# Fitting a minibinder to a fungal sulfhydryl oxidase

A phenylalanine projects from a helix of the sulfhydryl oxidase of Neocallimastix californiae, and a 63-residue minibinder is modelled with two of its own helices gathered around that ring. All structures and outcomes here are computational predictions, and none has been checked by experiment.

Target sequence: MDSTGEEKIENKETNKYNLLHGDVIMPELGDPVVRAELGRATWTLLHSITSRFPENPTEEEADALEQFIFLTARLYPCGDCAKHFQKMLEKIPYSTKTREDASKWICNIHNGANKFLKKDIFDCDKIPERWPCYKCEESNTDDRRFTDNLKLDIL

Starting binder sequence: GLPEFDTLEELKDYLIENYGVSPEDAQEKVDNVAEIDPDDPEVINDAAMWFHLYFSMGLDPFQ

Predicted complex (target, then binder):
């Protein structure tokens, strides 16, 4: 108990840091079939979220996505997977300032492994073709005119 | 925490033991790394990070 601290700004900042960057929470996941299933679902979710994210998000919206990605890594229900995911997030630059930045960030992660697997590199400028947003499914010439209302609705 | 490797042989053995990769497939992967630089631990551990993501999180090529 501190003296009169109604407001614990230092504790809030420390709590937020520990929440996002603390040690992984979940145990190892030994079954390789279950581990692969989990991973595929996770990458589908990350591509879907970042491809439907607002083009010009508010600071709060950008912060929410950033926190979601860090928490997804920390809470990932495969503890050794989570450690690697956290290490990647620490080493690889990213931005959630726009939908384009966020979606290309996930795409670039996908391509990173392809270099060492001798697989074709996906053109990340084509992410909207692979994970489209429905307001951009009409004519390809119209998508730039109607981007101001593309927001993820989370309930 | 996370393992680090000084040589491609260490990385190969780890892939076999930790992820059950066949010796042939593990050799193919380290040969791909060797084409870039067989002796630089920074290159080896960069490759290891991507192999960990690939084998542990199902990061398949684009489908």
């Amino acid at each position: 108990m501190d003296s009169t601290g109604e407001e614990k700004i230092e504790n809030k900042e420390t709590n937020k840091y520990n929440l996002l960057h603390g040690d992984v929470i979940m145990p190892e996941l030994g079954d390789p079939v279950v581990r692969a299933e989990l991973g595929r679902a996770t990458w589908t979710l990350l591509h879907s979220i970042t491809s439907r994210f607002p083009e010009n998000p508010t600071e709060e919206e950008a912060d929410a996505l950033e926190q979601f990605i860090f928490l997804t890594a920390r809470l990932y229900p495969c503890g050794d997977c989570a450690k690697h995911f956290q290490k990647m997030l620490e080493k690889i630059p990213y931005s959630t300032k726009t939908r384009e930045d966020a979606s290309k960030w996930i795409c670039n992660i996908h391509n990173g492994a392809n270099k060492f697997l001798k697989k074709d590199i996906f053109d990340c400028d084509k992410i909207p073709e692979r994970w489209p947003c429905y307001k951009c499914e009409e004519s390809n010439t119209d998508d730039r005119r109607f981007t101001d209302n593309l927001k993820l609705d989370i309930l | 925490g996370l393992p680090e490797f000084d040589t491609l042989e260490e990385l190969k053995d780890y892939l076999i033991e930790n992820y059950g990769v066949s010796p042939e497939d593990a050799q193919e992967k380290v040969d791909n790394v060797a084409e870039i630089d067989p002796d630089d631990p920074e290159v080896i551990n960069d490759a290891a990070m991507w192999f960990h993501l690939y084998f542990s999180m199902g990061l398949d090529p684009f489908q």

The ring is the target's Phe116, met by binder residues Ile36, Ala47, Trp50 and Phe51. The binder's third helix continues past the target's Met88 and His84 to Trp43, and a tail follows it along the target's His110. Each step makes a pair of swaps in the binder and is compared with the running best, initially the starting design.

## The tail and the third helix

The first step, Leu59→Pro with Phe62→Ala, is predicted to be deleterious. Leu59 normally rests on the target's Trp43 and His110, while Phe62 lies among its His47, Cys107, His110, Phe122 and Trp131. The variant has no reliable placement on the target. Proline restricts the backbone and alanine removes a ring, so either could loosen the tail.

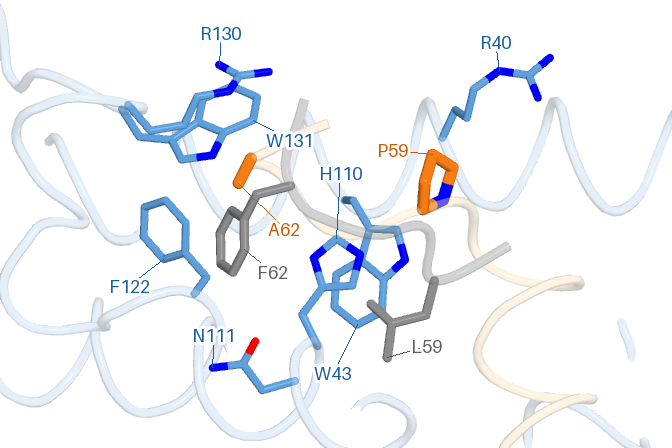
Leu59→Pro and Phe62→Ala near target Trp43, His110, Phe122 and Trp131, with old side chains gray, new ones orange and target residues blue. Here and below, any dashes link polar atoms that lie close in one sampled model; only those that persist from model to model count as bonds in the text.

With His52→Leu and Met57→Ser, predicted affinity is lower, and the binding mode becomes uncertain. His52 lies against the target's His84. Met57 hydrogen-bonds through its backbone to the target's Trp43 and tucks its side chain among Trp43, Tyr76 and Phe85. Serine is probably too short and polar for that aromatic hollow, though losing the ring at 52 may also matter.

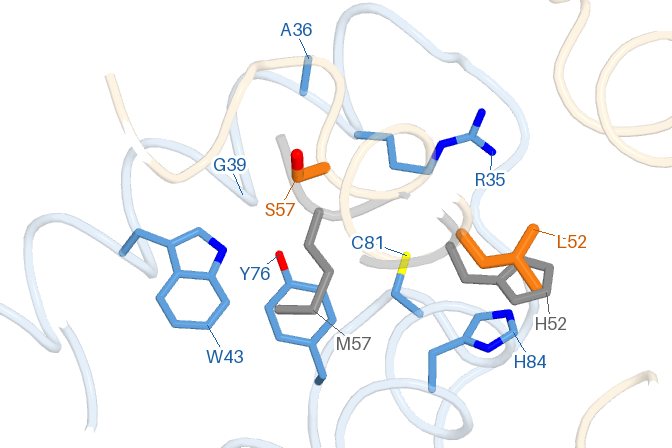
Met57→Ser and His52→Leu, laid onto the earlier pose, near target Trp43, Tyr76, Cys81 and His84.

Trp50→Tyr with Phe62→Tyr is predicted to be strongly beneficial. Tyr50 keeps the tryptophan's partners on the target: Ile92, Ile109, Gly112, Ala113 and Phe116. Tyr62 gives up the phenylalanine's packing and only grazes the target's Phe122 and Arg130. A smaller ring may sit more comfortably at 50, but the contacts do not explain the gain or assign it to either swap. Both tyrosines enter the running best.

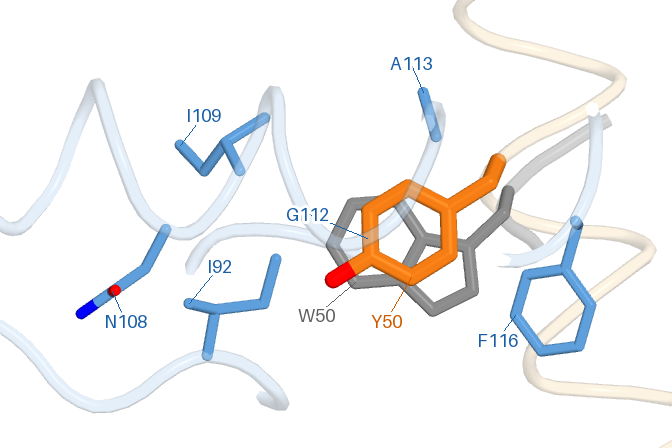
Trp50→Tyr among target Ile92, Ile109, Gly112, Ala113 and Phe116.

## The charged rim and the end of the third helix

Next come Glu35→Met and Asp46→Phe, predicted to be very harmful. In the running best, Glu35 forms a salt bridge with the target's Lys118, and Asp46 forms one with its Lys91 while touching Phe116. No dependable complex emerges after the swaps. Neither hydrophobic replacement can pair with a lysine's charge, a plausible cause of the decline.

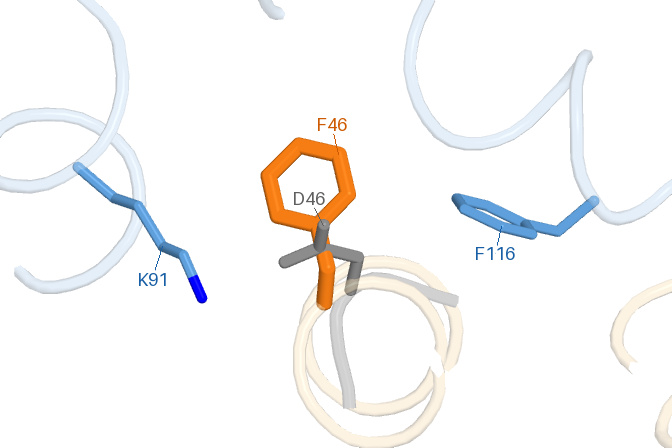
Asp46→Phe beside target Lys91 and Phe116.

The variant carrying His52→Asn and Met57→Arg is far inferior by the score, and its position on the target is unresolved. Asparagine offers the target's His84 less surface than histidine does. Arginine has methionine's reach, but would bring a charge into the hollow lined by the target's Trp43, Tyr76, Cys81 and Phe85, where burying it is likely to be costly.

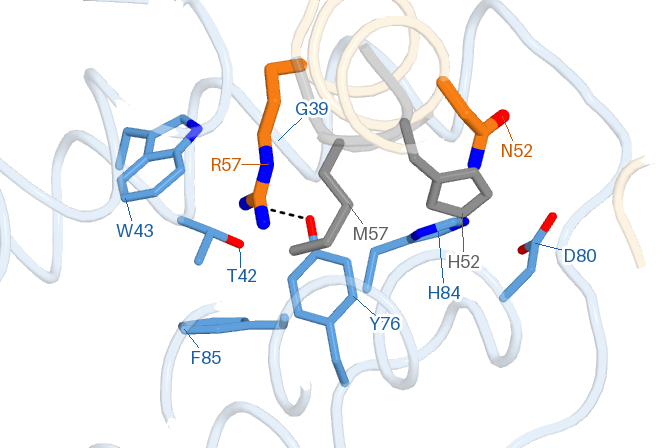
Met57→Arg and His52→Asn near target Trp43, Tyr76, His84 and Phe85.

Val33→Arg and Gly58→Ala leave predicted affinity much lower, with no trustworthy pose. The original contacts explain little, since Val33 only brushes the target's Phe116 and Gly58 skims its Ala36, Arg40 and Trp43. Glycine just after a helix often adopts backbone angles that other residues find difficult, so the trouble may lie in the binder's own shape.

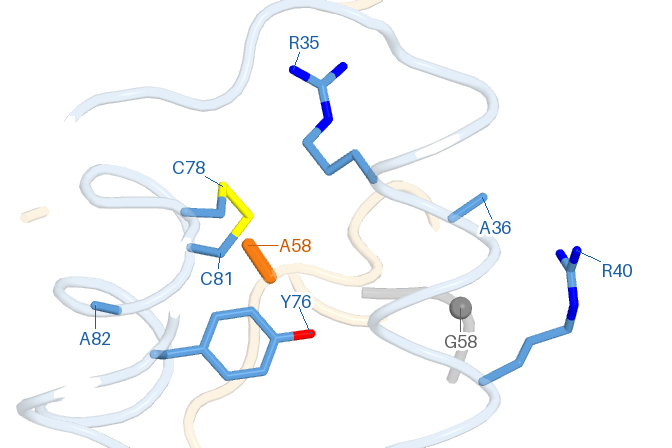
Gly58→Ala, laid onto the earlier pose, near target Arg35, Ala36 and Arg40.

## The hydrophobic center and its borders

Pairing Tyr50→Phe with Met57→Phe is predicted to be highly deleterious. The model no longer settles on a complex. Position 50 loses only a hydroxyl, which has no identified hydrogen bond to the target. At 57, a rigid ring replaces a flexible chain and may fit poorly between the target's Trp43, Tyr76 and Phe85, although the pairing leaves the blame undivided.

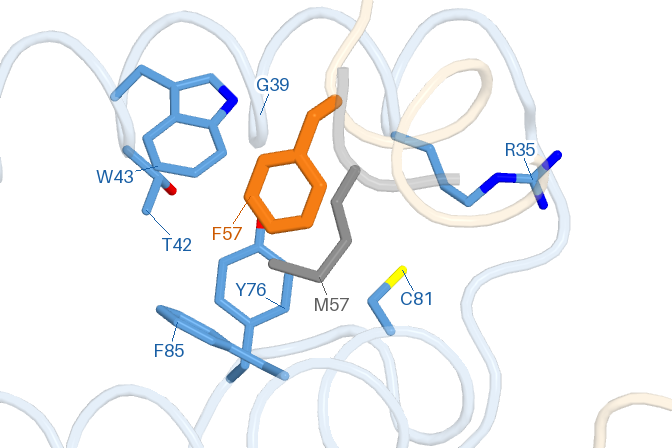
Met57→Phe near target Trp43, Tyr76, Cys81 and Phe85.

For Leu2→Met with Tyr54→Phe, the prediction is a large drop in affinity. Leu2 lies across the target's Lys83, His84 and Lys87, and Tyr54 leans on its Leu117. Both replacements could in principle make similar contacts, yet the variant cannot be placed with confidence. The old contacts offer no clear reason.

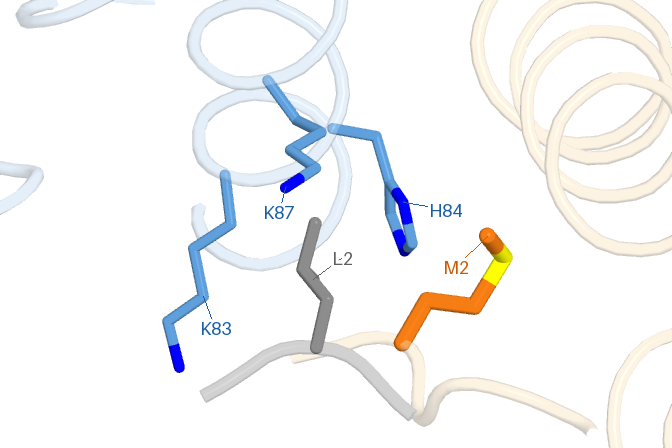
Leu2→Met, laid onto the earlier pose, beside target Lys83, His84 and Lys87.

Tyr50→Val together with Gln63→Arg proves far inferior by the score and yields no convincing arrangement. Gln63 hardly reaches the target's Phe122, whereas Tyr50 spans the surface from its Ile92 to Phe116. Valine is short and less suited to helices, making it the likelier culprit, though the added terminal charge is not tested separately.

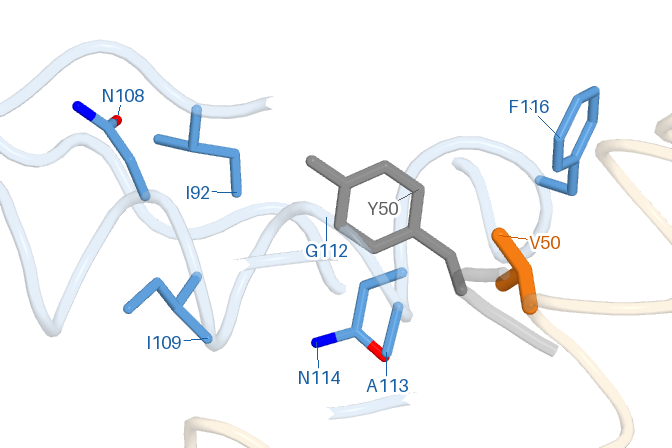
Tyr50→Val among target Ile92, Ile109, Gly112, Ala113 and Phe116.

Tyr50→Ser, combined with Met57→Phe, is predicted to be severely harmful. Again the pose is in doubt. The target's Gly112 and Ala113 are small enough to leave room for a ring against their helix, and serine would leave that space largely empty. Phenylalanine at 57 has now accompanied both a mild and a drastic change at 50, so it may be a liability itself.

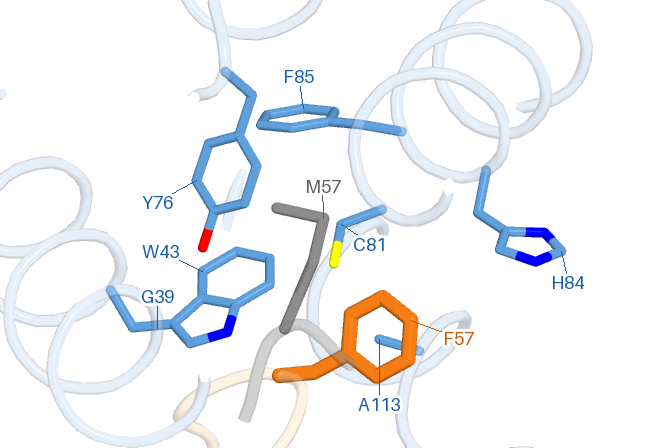
Met57→Phe near target Trp43, Tyr76, His84 and Phe85.

Swapping Ile36→Leu and Tyr50→Gln sends predicted affinity far lower, without a credible binding mode. Ile36 contacts the target's Lys115 and Phe116, and leucine would present the same bulk with different branching. Glutamine is longer than serine, but its polar amide seems a poor substitute for a ring against the target's Ile92 and Ile109.

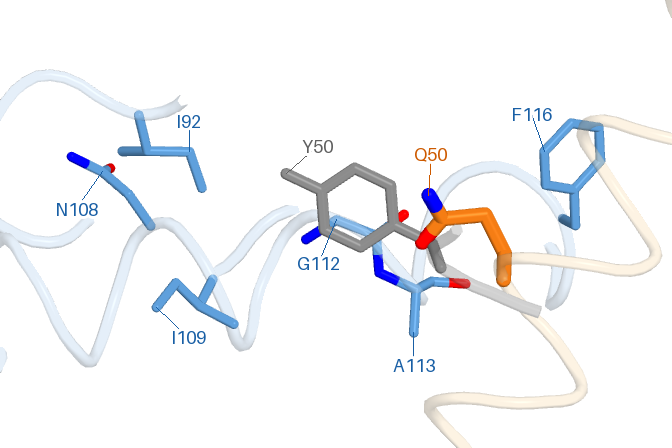
Tyr50→Gln near target Ile92, Ile109, Ala113 and Phe116.

## Around Phe116 and Leu117

The step that makes Asp46→Tyr and Tyr54→Phe is predicted to be strongly deleterious, and the docking is unreliable. As with phenylalanine earlier, a ring at 46 forfeits the salt bridge to the target's Lys91, which suggests that charge serves better here than aromatic bulk. Removing the hydroxyl at 54, beside the target's Leu117, could contribute too.

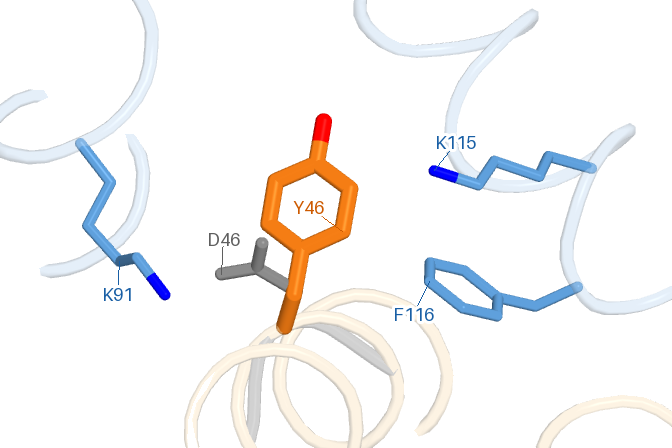
Asp46→Tyr, laid onto the earlier pose, beside target Lys91, Lys115 and Phe116.

With Glu35→Arg and Phe51→Val, the design is greatly inferior by the score. Arginine puts a positive charge where glutamate paired with the target's Lys118, and valine withdraws the ring that covered its Phe116 and Leu117. Repulsion and lost packing are both reasonable explanations, but the pose is too uncertain to distinguish them.

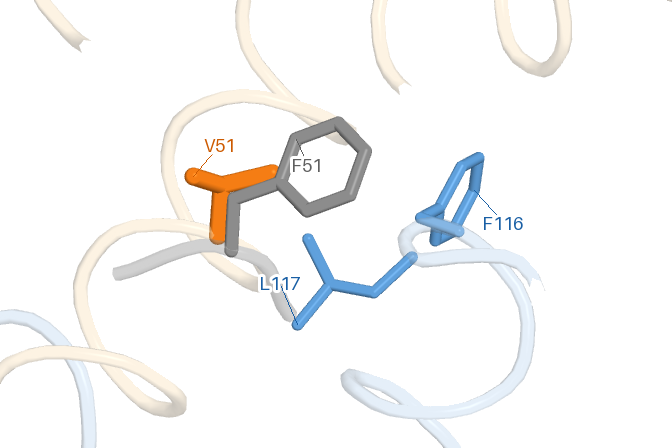
Phe51→Val beside target Phe116 and Leu117.

Ala47→Gly plus Met57→Gly is predicted to do considerable harm, leaving no well-defined complex. The swaps remove a methyl group from against the target's Phe116 and an entire side chain from the hollow by its Trp43. Glycine also tends to destabilize helices, so both packing and fold may suffer.

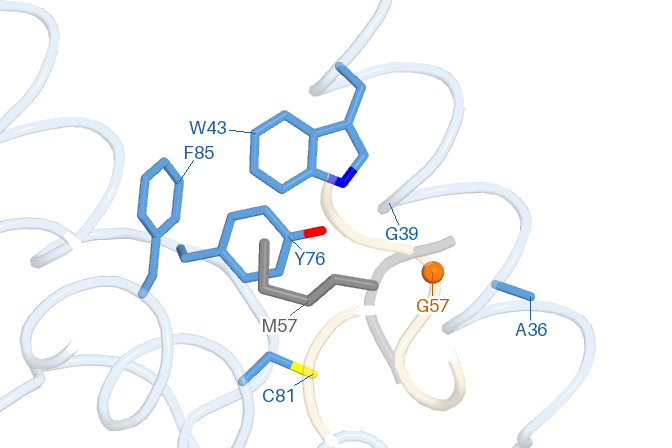
Met57→Gly, laid onto the earlier pose, near target Trp43, Tyr76, Cys81 and Phe85.

## The two histidines and their surroundings

His52→Phe with Asp60→Ser raises predicted affinity by a wide margin. Phe52 keeps the contact with the target's His84, and the binder's Tyr19 gains a hydrogen bond to that histidine. Asp60 has only a glancing contact with the target's His110 in the running best, whereas Ser60 restores a backbone hydrogen bond seen in the starting design. Phenylalanine retains a flat ring, unlike leucine or asparagine, and serine may let the tail settle closer. Neither swap can be credited alone, and both join the running best.

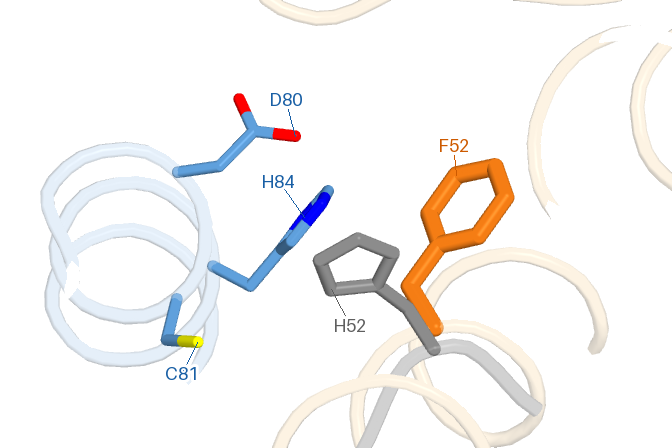
His52→Phe near target Asp80, Cys81 and His84.

On this new background, Ala47→His with Tyr62→Gln is predicted to be very deleterious, and no pose is well supported. Tyr62 by now makes only faint contact with the target's Asn114, so it has little interface to lose. Ala47 sits directly against the target's Phe116, where a histidine ring may simply lack room.

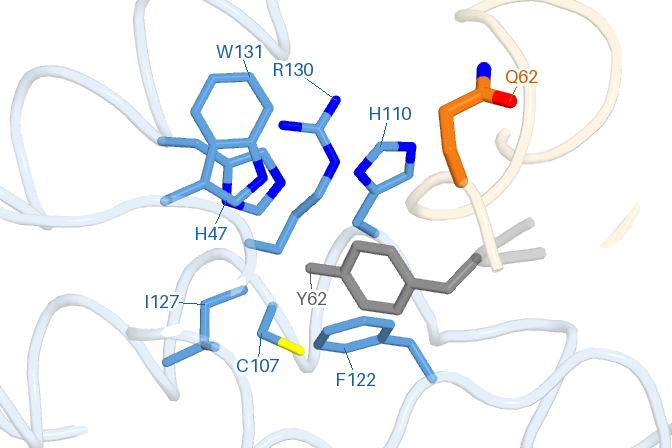
Tyr62→Gln near target His47, His110, Phe122 and Trp131.

Ala47→Ile alongside Gly58→Ala comes out far inferior by the score. The model cannot seat this variant securely. Isoleucine is hydrophobic like alanine but may crowd the target's Phe116, consistent with a snug space that glycine underfills and histidine overfills. Gly58 merely skirts the target's Trp43, so any cost there may again be conformational.

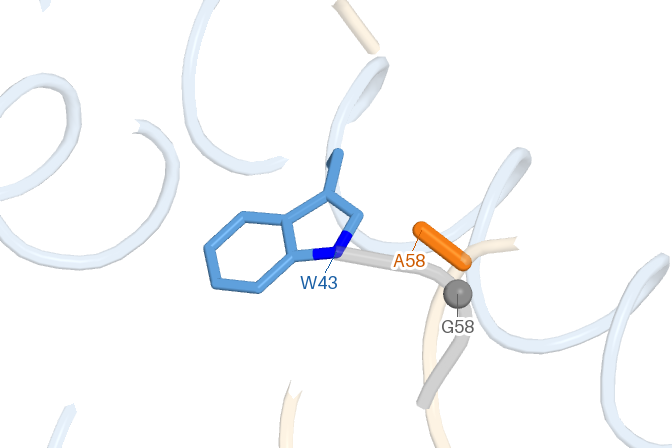
Gly58→Ala beside target Trp43.

Predicted affinity is much lower with Val33→Asp and Leu59→Phe, whose placement is also doubtful. Val33 now presses on the target's Phe116, an unpromising neighbor for aspartate's charge, as perhaps for arginine's earlier. Leu59 nestles among the target's Trp43, Ile109, His110 and Ala113, a niche that neither proline nor phenylalanine may fit as well.

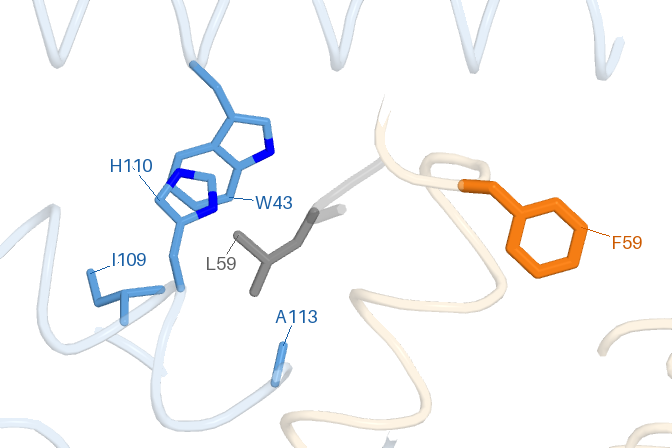
Leu59→Phe, laid onto the earlier pose, among target Trp43, Ile109, His110 and Ala113.

## What the target wants from a binder

The best design overall carries Trp50→Tyr, His52→Phe, Asp60→Ser and Phe62→Tyr. It is far superior to the start by the score, and its interface is modelled with confidence.

Final binder sequence: GLPEFDTLEELKDYLIENYGVSPEDAQEKVDNVAEIDPDDPEVINDAAMYFFLYFSMGLSPYQ

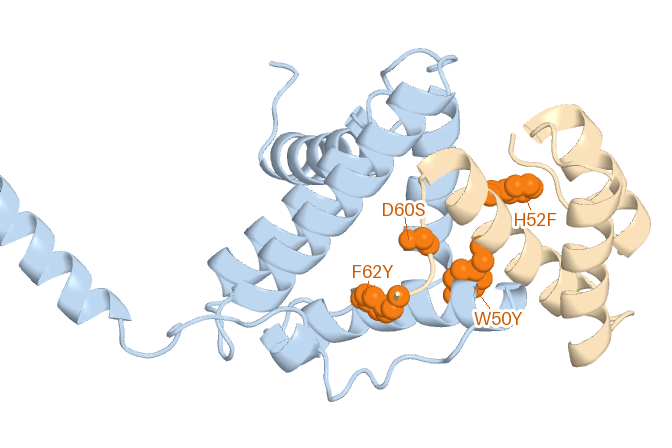
The final complex, with the target pale blue, the binder pale orange and side chains that differ from the start as orange spheres.

Because every swap comes with a partner, preferences at single positions remain inferences. The predictions favor a close hydrophobic collar around the target's Phe116, made of binder Val33, Ile36, a small Ala47, and rings at Tyr50 and Phe51. Toward the target's His84, they favor Phe52, with Tyr19 supplying a hydrogen bond. Near its Trp43, they favor flexible, nonpolar Met57 and Leu59, linked by Gly58 and followed by Ser60, whose backbone bonds to the target's His110. At the rim, acidic Glu35 and Asp46 complement the target's Lys118 and Lys91.

The predictions weigh against removing those acids, placing charge at 33 or 57, resizing Ala47, or giving up the ring at 50. Even conservative swaps, such as Tyr54→Phe, appear in much poorer designs, so chemical resemblance alone is a weak guide to what this surface is predicted to accept.